The target is an RNase H type-1 domain-containing protein: MKRVQLYTDGAARGNPGEAGIGILLYDENGATIDHYCEYIGTATNNVAEYRALVAGLRLAQKHQPCCVQVFMDSELLVKQMNGEYRVKNETLAEYFKTAKAMIPAFKEICFAHIPREKNSAADRLANKAIDEKIIL

The starting binder is a nanobody, numbered sequentially along its chain: QVQLQESGGGLVQAGGSLRLSCAASGTDFSLKALGWYRQAPGKEREFVATITPDGITVYADSVKGRFTISRDNAKNTVYLQMNSLKPEDTAVYYCAVWNWSRLRKFYWGQGTQVTVSS

A model of the two together, with the target as the first chain:
Amino acid sequence: MKRVQLYTDGAARGNPGEAGIGILLYDENGATIDHYCEYIGTATNNVAEYRALVAGLRLAQKHQPCCVQVFMDSELLVKQMNGEYRVKNETLAEYFKTAKAMIPAFKEICFAHIPREKNSAADRLANKAIDEKIIL
Amino acid sequence: QVQLQESGGGLVQAGGSLRLSCAASGTDFSLKALGWYRQAPGKEREFVATITPDGITVYADSVKGRFTISRDNAKNTVYLQMNSLKPEDTAVYYCAVWNWSRLRKFYWGQGTQVTVSS
């Protein structure tokens, strides 16, 4: 069974502010197998993080069948996706439901928090998308 | 007892269409996520589509734009409309139901064969 590592990051310059998302997908040996970034306009930090998660899961679906380990530097999103925190904000709840609906597509999926410095590659992609206004 | 029964499979020419149905007894679909999987000979069972109680749909990339999942709560039935069929869509198609809150306790149907000839 193929195992992939998914790193997602949402960056916003202000809360809300100009925002972008960065996604990296690695195989189990650490080799890059896919990536994505997108300028998403004005968003809050948490909206950017959730949009990155949804886009990341969509990218991982292209590599099915697979098991996915998801890494995020947002402890809030990790705890929400693991069922430890409720999602009370209506806007975030819609992204949460969308992400949760994608879970059955994978043989296995896990969500883990990582320090911000270990998510630098996804952060660079998110900021590149803002700087270059990448839409697609 | 939860029972799922698929129907609507058969032989179809490439480019053709089929509509699969899955009727349930022993459970109420209204608060459950429903889905379709498929298994080709010698391959692992793979995800095709899901629909949540809230109507959110998710598709495998290989079928997006060609297949449509829908549900009819009054008939306790889930459907898969399959258009623009390709030989690589040939498989046994299974419907499934998830316990959404626990994600693990779900039931499979017996399957229906879809064969797409070139």

All structures and effects on binding are a model's predictions, presumably reasonable but not measured.

The first variant gives the binder asparagine in place of Asp54, which forms a salt bridge with target Lys97, and valine in place of Ile56, which rests against target Lys97 and Ala101. The change is predicted to be strongly affinity-reducing. No reliable binding geometry emerges, perhaps because a charge and some nonpolar surface disappear together. The starting binder remains the parent sequence.

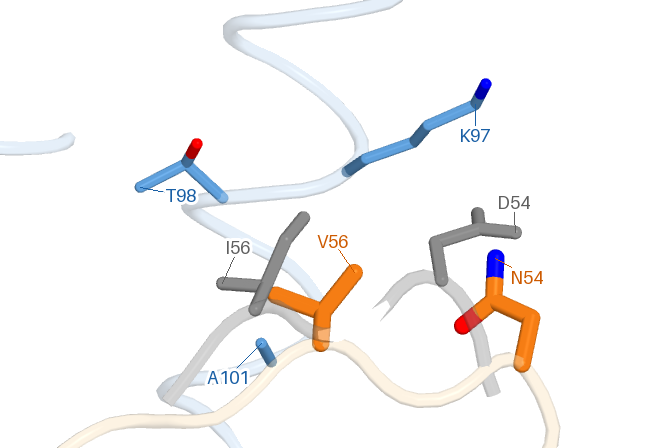
Asn54 and Val56 near target Lys97, Thr98 and Ala101, with old side chains gray, new ones orange and target residues blue. These views use one predicted model apiece and draw its polar contacts as dashes; the discussion ignores those that don't recur across predictions.

Alanine in place of Val58, which touches target Ala101 and Met102, comes with phenylalanine in place of Trp98, which touches target Pro104. As a result, much predicted affinity is lost. The binder's placement becomes uncertain; shrinking two hydrophobic side chains may leave too little buried surface.

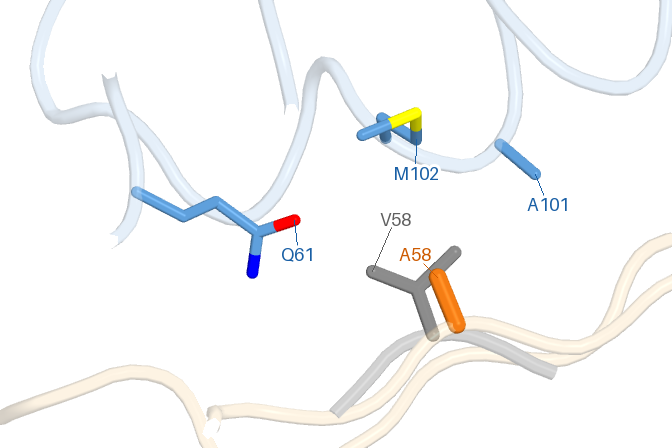
Ala58 near target Gln61, Ala101 and Met102.

The next variant has glutamate in place of Asp54, the partner of target Lys97, phenylalanine in place of Trp98, on target Pro104, and glutamate in place of Asn99, which has no steady contact. Judged against the parent sequence, its modelled hold is firmer, and all three substitutions are kept. Glu54 only grazes target Lys97, but Phe98 meets both target Ile103 and Pro104. Binder Arg104 gains a hydrogen bond to the target Met81 backbone, while binder Phe47 leaves target Pro104. A better-seated CDR3 loop may be responsible, though no single substitution can be credited.

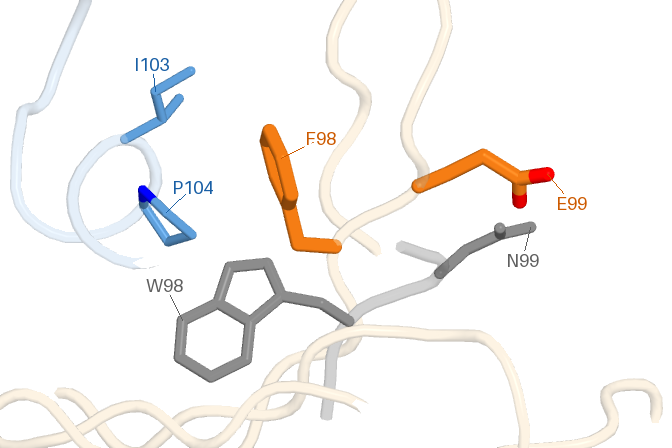
Phe98 and Glu99, shown with target Ile103 and Pro104.

Serine in place of Thr52, which contacts target Ala101, is paired with leucine in place of Phe98, which spans target Ile103 and Pro104. Predicted binding deteriorates sharply. Ser52 just brushes target Ala101, and Leu98 retains only target Pro104. Binder Thr50 gains contact with that proline, but binder Arg104 loses its bond to target Met81. Leucine may cover this patch less well than a ring, although its effect is not isolated.

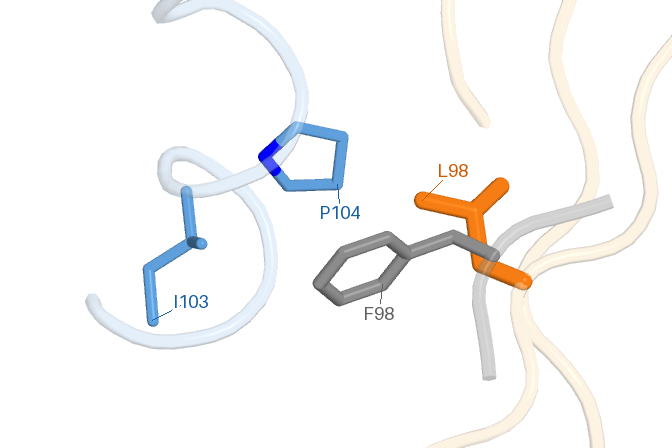
Leu98 with target Ile103 and Pro104.

Glutamate goes in place of Ile56, which lies on target Lys97 and Ala101, and tryptophan in place of binder Phe106, which lies on target Pro104. Due to these substitutions, the computed interaction is severely undermined, with no dependable pose. A charge at a nonpolar contact or an oversized ring could explain this.

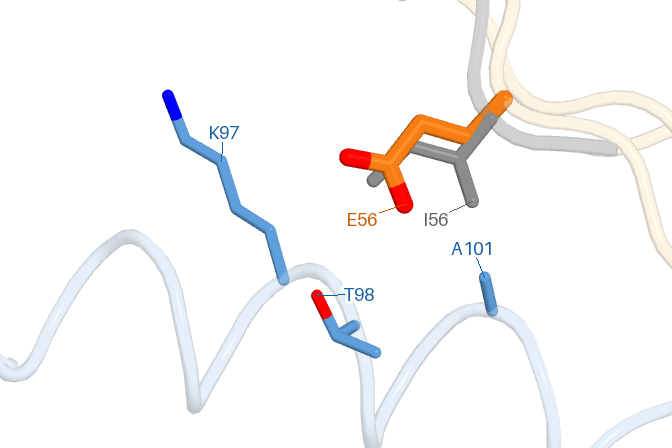
Glu56 near target Lys97, Thr98 and Ala101.

Tyrosine in place of Val58, on target Ala101 and Met102, accompanies methionine in place of Arg104. This arginine hydrogen-bonds to target Asn82 and the backbone of target Met81 and Ile109, and leans on target Phe111. The variant is expected to reduce affinity greatly. Its contacts are unresolved, but methionine cannot reproduce those hydrogen bonds, and tyrosine may crowd the target helix.

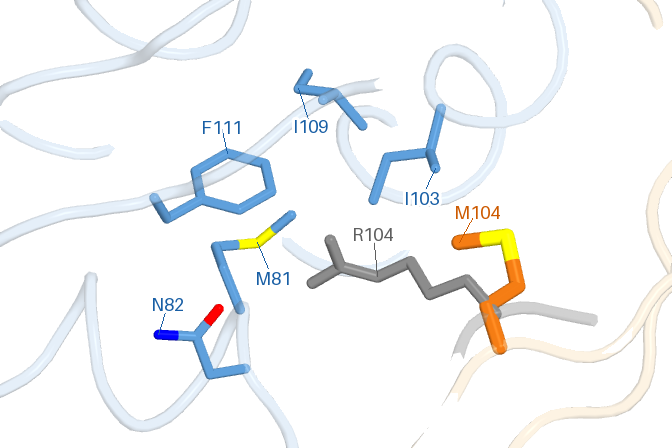
Met104, overlaid on the parent pose, with target Met81, Asn82, Ile103, Ile109 and Phe111.

Serine now stands in place of both Ala33, which has no steady contact, and Thr52, which touches target Ala101. Considerable predicted affinity is gained, and this becomes the parent sequence. Ser33 lightly touches target Pro104, Ser52 sits against target Ala101, and binder Tyr59 loses its backbone hydrogen bond to target Gln61. These contacts do not explain so large a gain. Since Ser52 also appears in the poorer Leu98 variant, the accompanying substitution evidently matters.

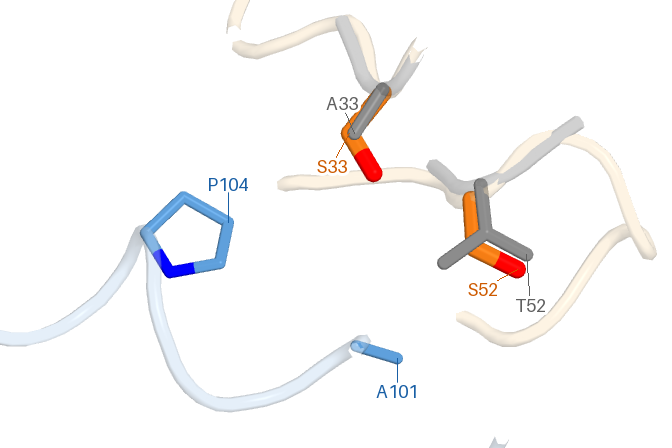
Ser52 and Ser33 with target Ala101 and Pro104.

Glutamate in place of Ile56, on target Lys97 and Ala101, returns alongside arginine in place of Phe98, on target Ile103 and Pro104. Relative to the parent sequence, the predicted hold is far looser. No convincing complex forms, plausibly because two hydrophobic contacts would now have to bury charges.

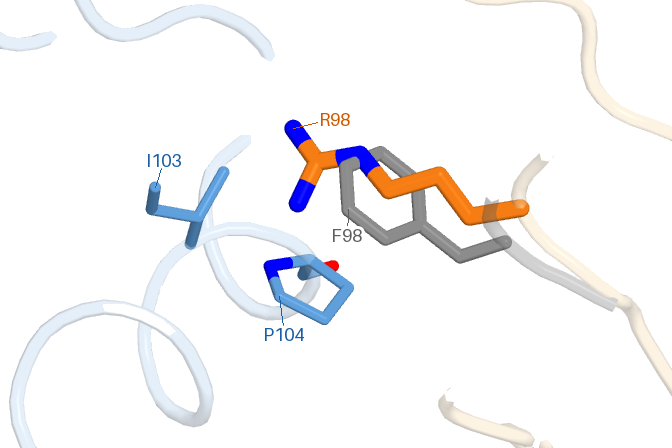
Arg98, overlaid on the parent pose, with target Ile103 and Pro104.

Another variant has arginine in place of Ile56, serine in place of Val58 and glutamate in place of Arg104. The first two old residues cover target Lys97, Ala101 and Met102; the third bonds to the target Ile109 backbone and touches target Phe111. Computed binding deteriorates greatly, leaving the pose undefined. Lost nonpolar packing may contribute, as may glutamate's inability to donate a hydrogen bond to a backbone carbonyl.

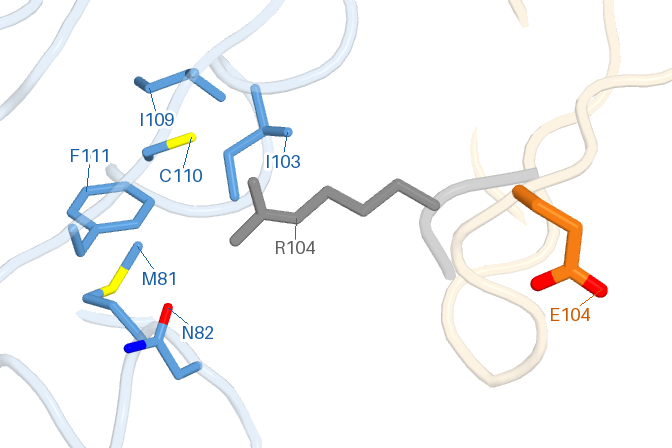
Glu104, overlaid on the parent pose, with target Met81, Asn82, Ile103, Ile109, Cys110 and Phe111.

Next come tryptophan in place of Ser33, which grazes target Pro104, phenylalanine in place of Val58, on target Met102, and leucine in place of Arg102, on target Glu84. The modelled interaction is badly undermined, and the binder cannot be placed with confidence. Two large rings may not fit, and leucine removes a positive charge beside an acidic residue.

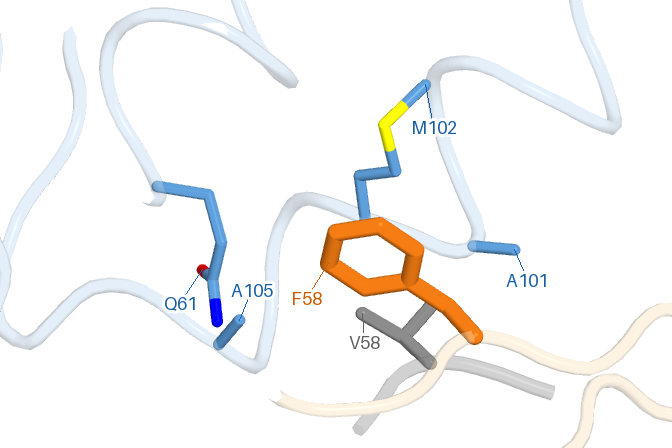
Phe58 near target Gln61, Ala101, Met102 and Ala105.

Leucine in place of Phe98 and proline in place of binder Phe106 alter two rings that meet target Pro104, the former also reaching target Ile103. The predicted change is strongly affinity-reducing. No trustworthy pose results, possibly because aromatic packing is lost or because the new proline distorts CDR3.

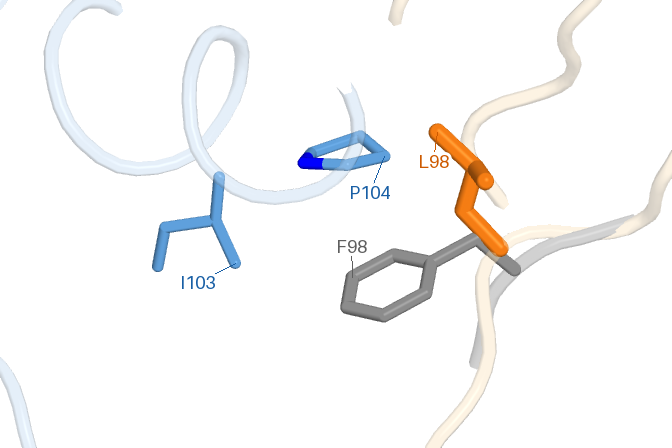
Leu98, overlaid on the parent pose, with target Ile103 and Pro104.

Glycine in place of Ser101 and lysine in place of Leu103 change two CDR3 residues without steady target contacts. Predicted affinity is gained, and both substitutions join the parent sequence. Gly101 skims target Asn82 and Gly83, while Lys103 has no regular partner. Binder Trp100 gains a hydrogen bond to the target Met81 backbone, and binder Arg104 now rests on target Ile103. The benefit is probably indirect, with the loop settling so that neighboring residues fit better.

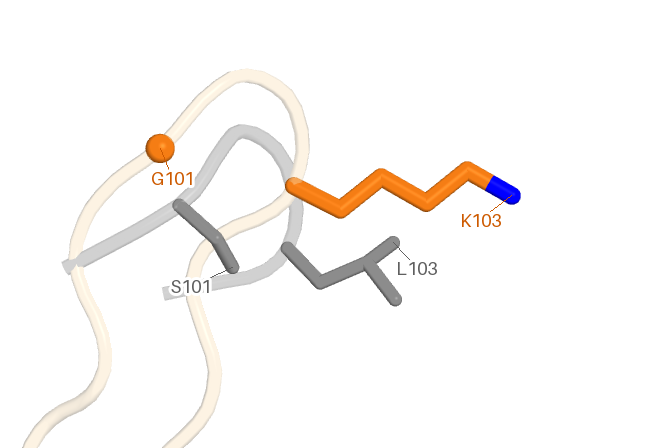
Gly101 and Lys103, with no target residue close enough to draw.

Tyrosine goes in place of Phe98, on target Ile103 and Pro104, and lysine in place of Gly101, which skims target Asn82 and Gly83. The expected hold is much looser than that of the parent sequence, with no settled geometry. The hydroxyl may suit the nonpolar patch poorly, or lysine may crowd the loop.

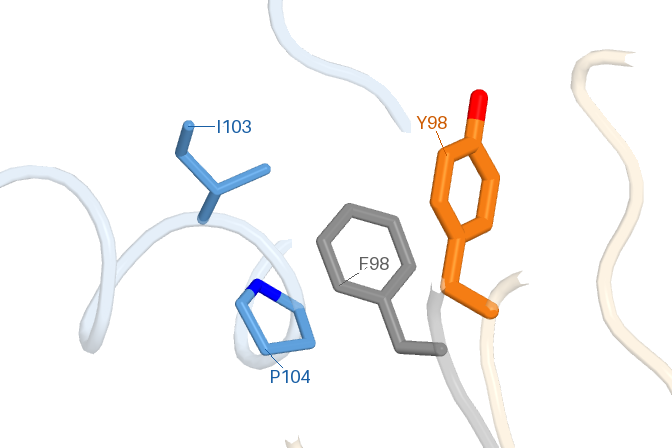
Tyr98, overlaid on the parent pose, with target Ile103 and Pro104.

Phenylalanine in place of Ser52, against target Ala101, is combined with leucine in place of Arg104, which touches target Ile103 and bonds to the target Ile109 backbone. Modelled binding deteriorates steeply. The new contacts are uncertain, but the ring may lack room, and leucine's side chain cannot form hydrogen bonds.

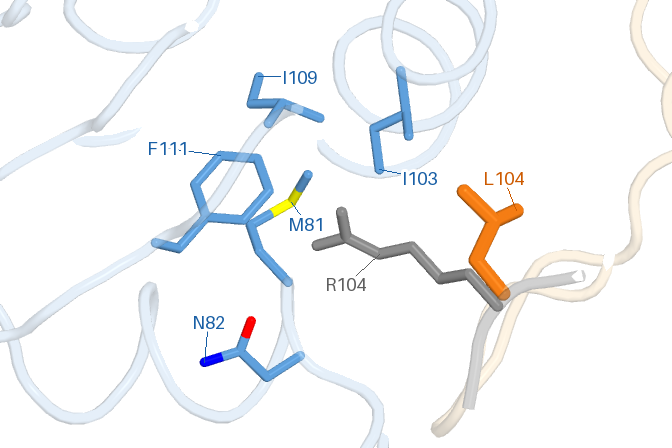
Leu104, overlaid on the parent pose, with target Met81, Asn82, Ile103, Ile109 and Phe111.

Glutamine stands in place of both Glu54 and Ile56, which share target Lys97, with Ile56 also covering target Ala101. The predicted interaction is heavily undermined, and no clear docking arrangement remains. As in the first variant, the likely cost is losing negative charge and hydrophobic surface beside the lysine.

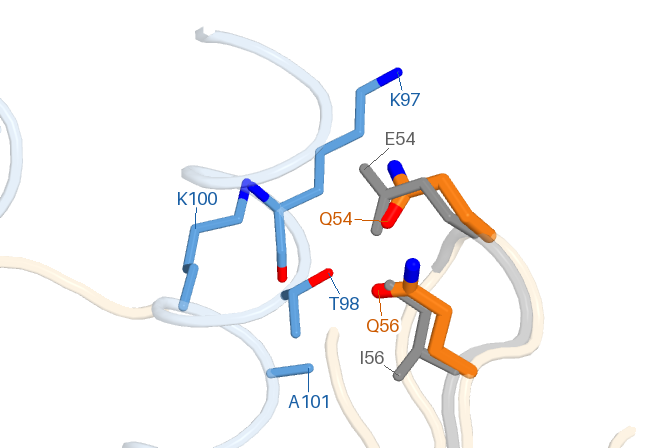
Gln54 and Gln56, overlaid on the parent pose, with target Lys97, Thr98, Lys100 and Ala101.

Glutamate in place of Ser52, isoleucine in place of Val58 and leucine in place of binder Phe106 alter contacts with target Ala101, Met102 and Pro104, respectively. The combination is computed to be strongly affinity-reducing. Without a credible pose, crowding along the target helix and loss of a ring are only possible explanations.

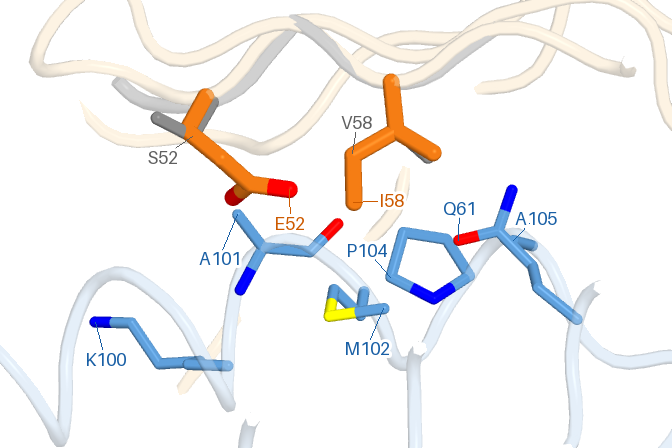
Ile58 and Glu52, overlaid on the parent pose, with target Gln61, Lys100, Ala101, Met102, Pro104 and Ala105.

Tyrosine goes in place of binder Glu54, Arg102 and Phe106, which touch target Lys97, Glu84 and Pro104, respectively. Much predicted affinity is lost. Tyr54 still meets target Lys97, and Tyr106 keeps target Pro104 while adding a hydrogen bond to its backbone. However, Tyr102 merely brushes target Asn82, and binder Arg104 leaves target Ile103. Removing two complementary charges may outweigh the added bond.

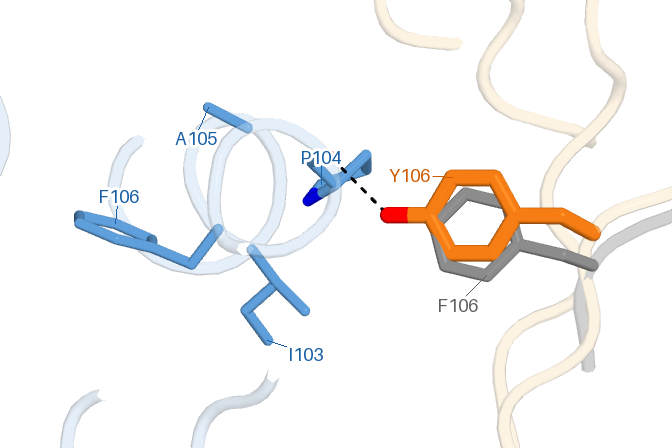
Binder Tyr106 with target Ile103, Pro104, Ala105 and Phe106.

The best design carries Ser33, Ser52, Glu54, Phe98, Glu99, Gly101 and Lys103, and is predicted to bind far better than the start, through a confidently modelled interface: QVQLQESGGGLVQAGGSLRLSCAASGTDFSLKSLGWYRQAPGKEREFVATISPEGITVYADSVKGRFTISRDNAKNTVYLQMNSLKPEDTAVYYCAVFEWGRKRKFYWGQGTQVTVSS

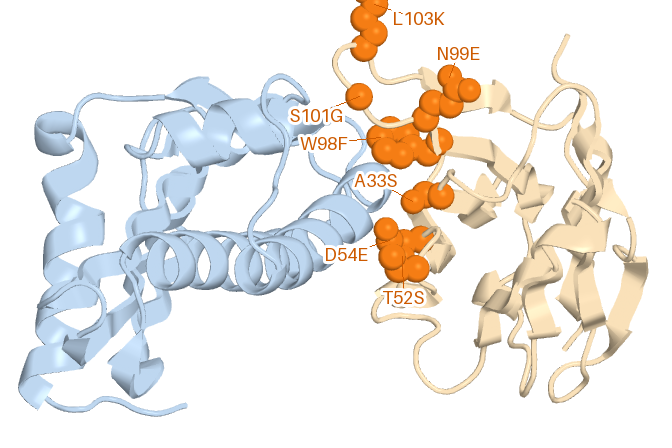
The final complex, with the target pale blue, the binder pale orange and side chains that differ from the start as orange spheres.

The predictions favor a binder that covers the target helix from Lys97 to Ala105 with closely fitting, mostly nonpolar side chains. Around target Pro104, they favor phenylalanine at binder positions 98 and 106, supported by binder Thr50 and a hydrogen bond from binder Tyr37 to the target backbone, with binder Phe47 on target Ala105. Along target Lys97, Ala101 and Met102, they favor a small residue at binder position 52, an acidic one at 54, isoleucine at 56 and valine at 58.

In CDR3, the preferred arrangement has Trp100 against target Met81, Gly83, Phe96 and Lys100, Arg102 beside target Glu84, and Arg104 bonding to the target Ile109 backbone. Modest substitutions at the edge of the interface feature in every predicted gain. The predictions disfavor variants with polar residues at binder position 56, bulky rings at 33, 52 or 58, leucine, arginine or tyrosine at 98, or a replacement for Arg104. Because every variant combines substitutions, these preferences for individual positions remain inferences.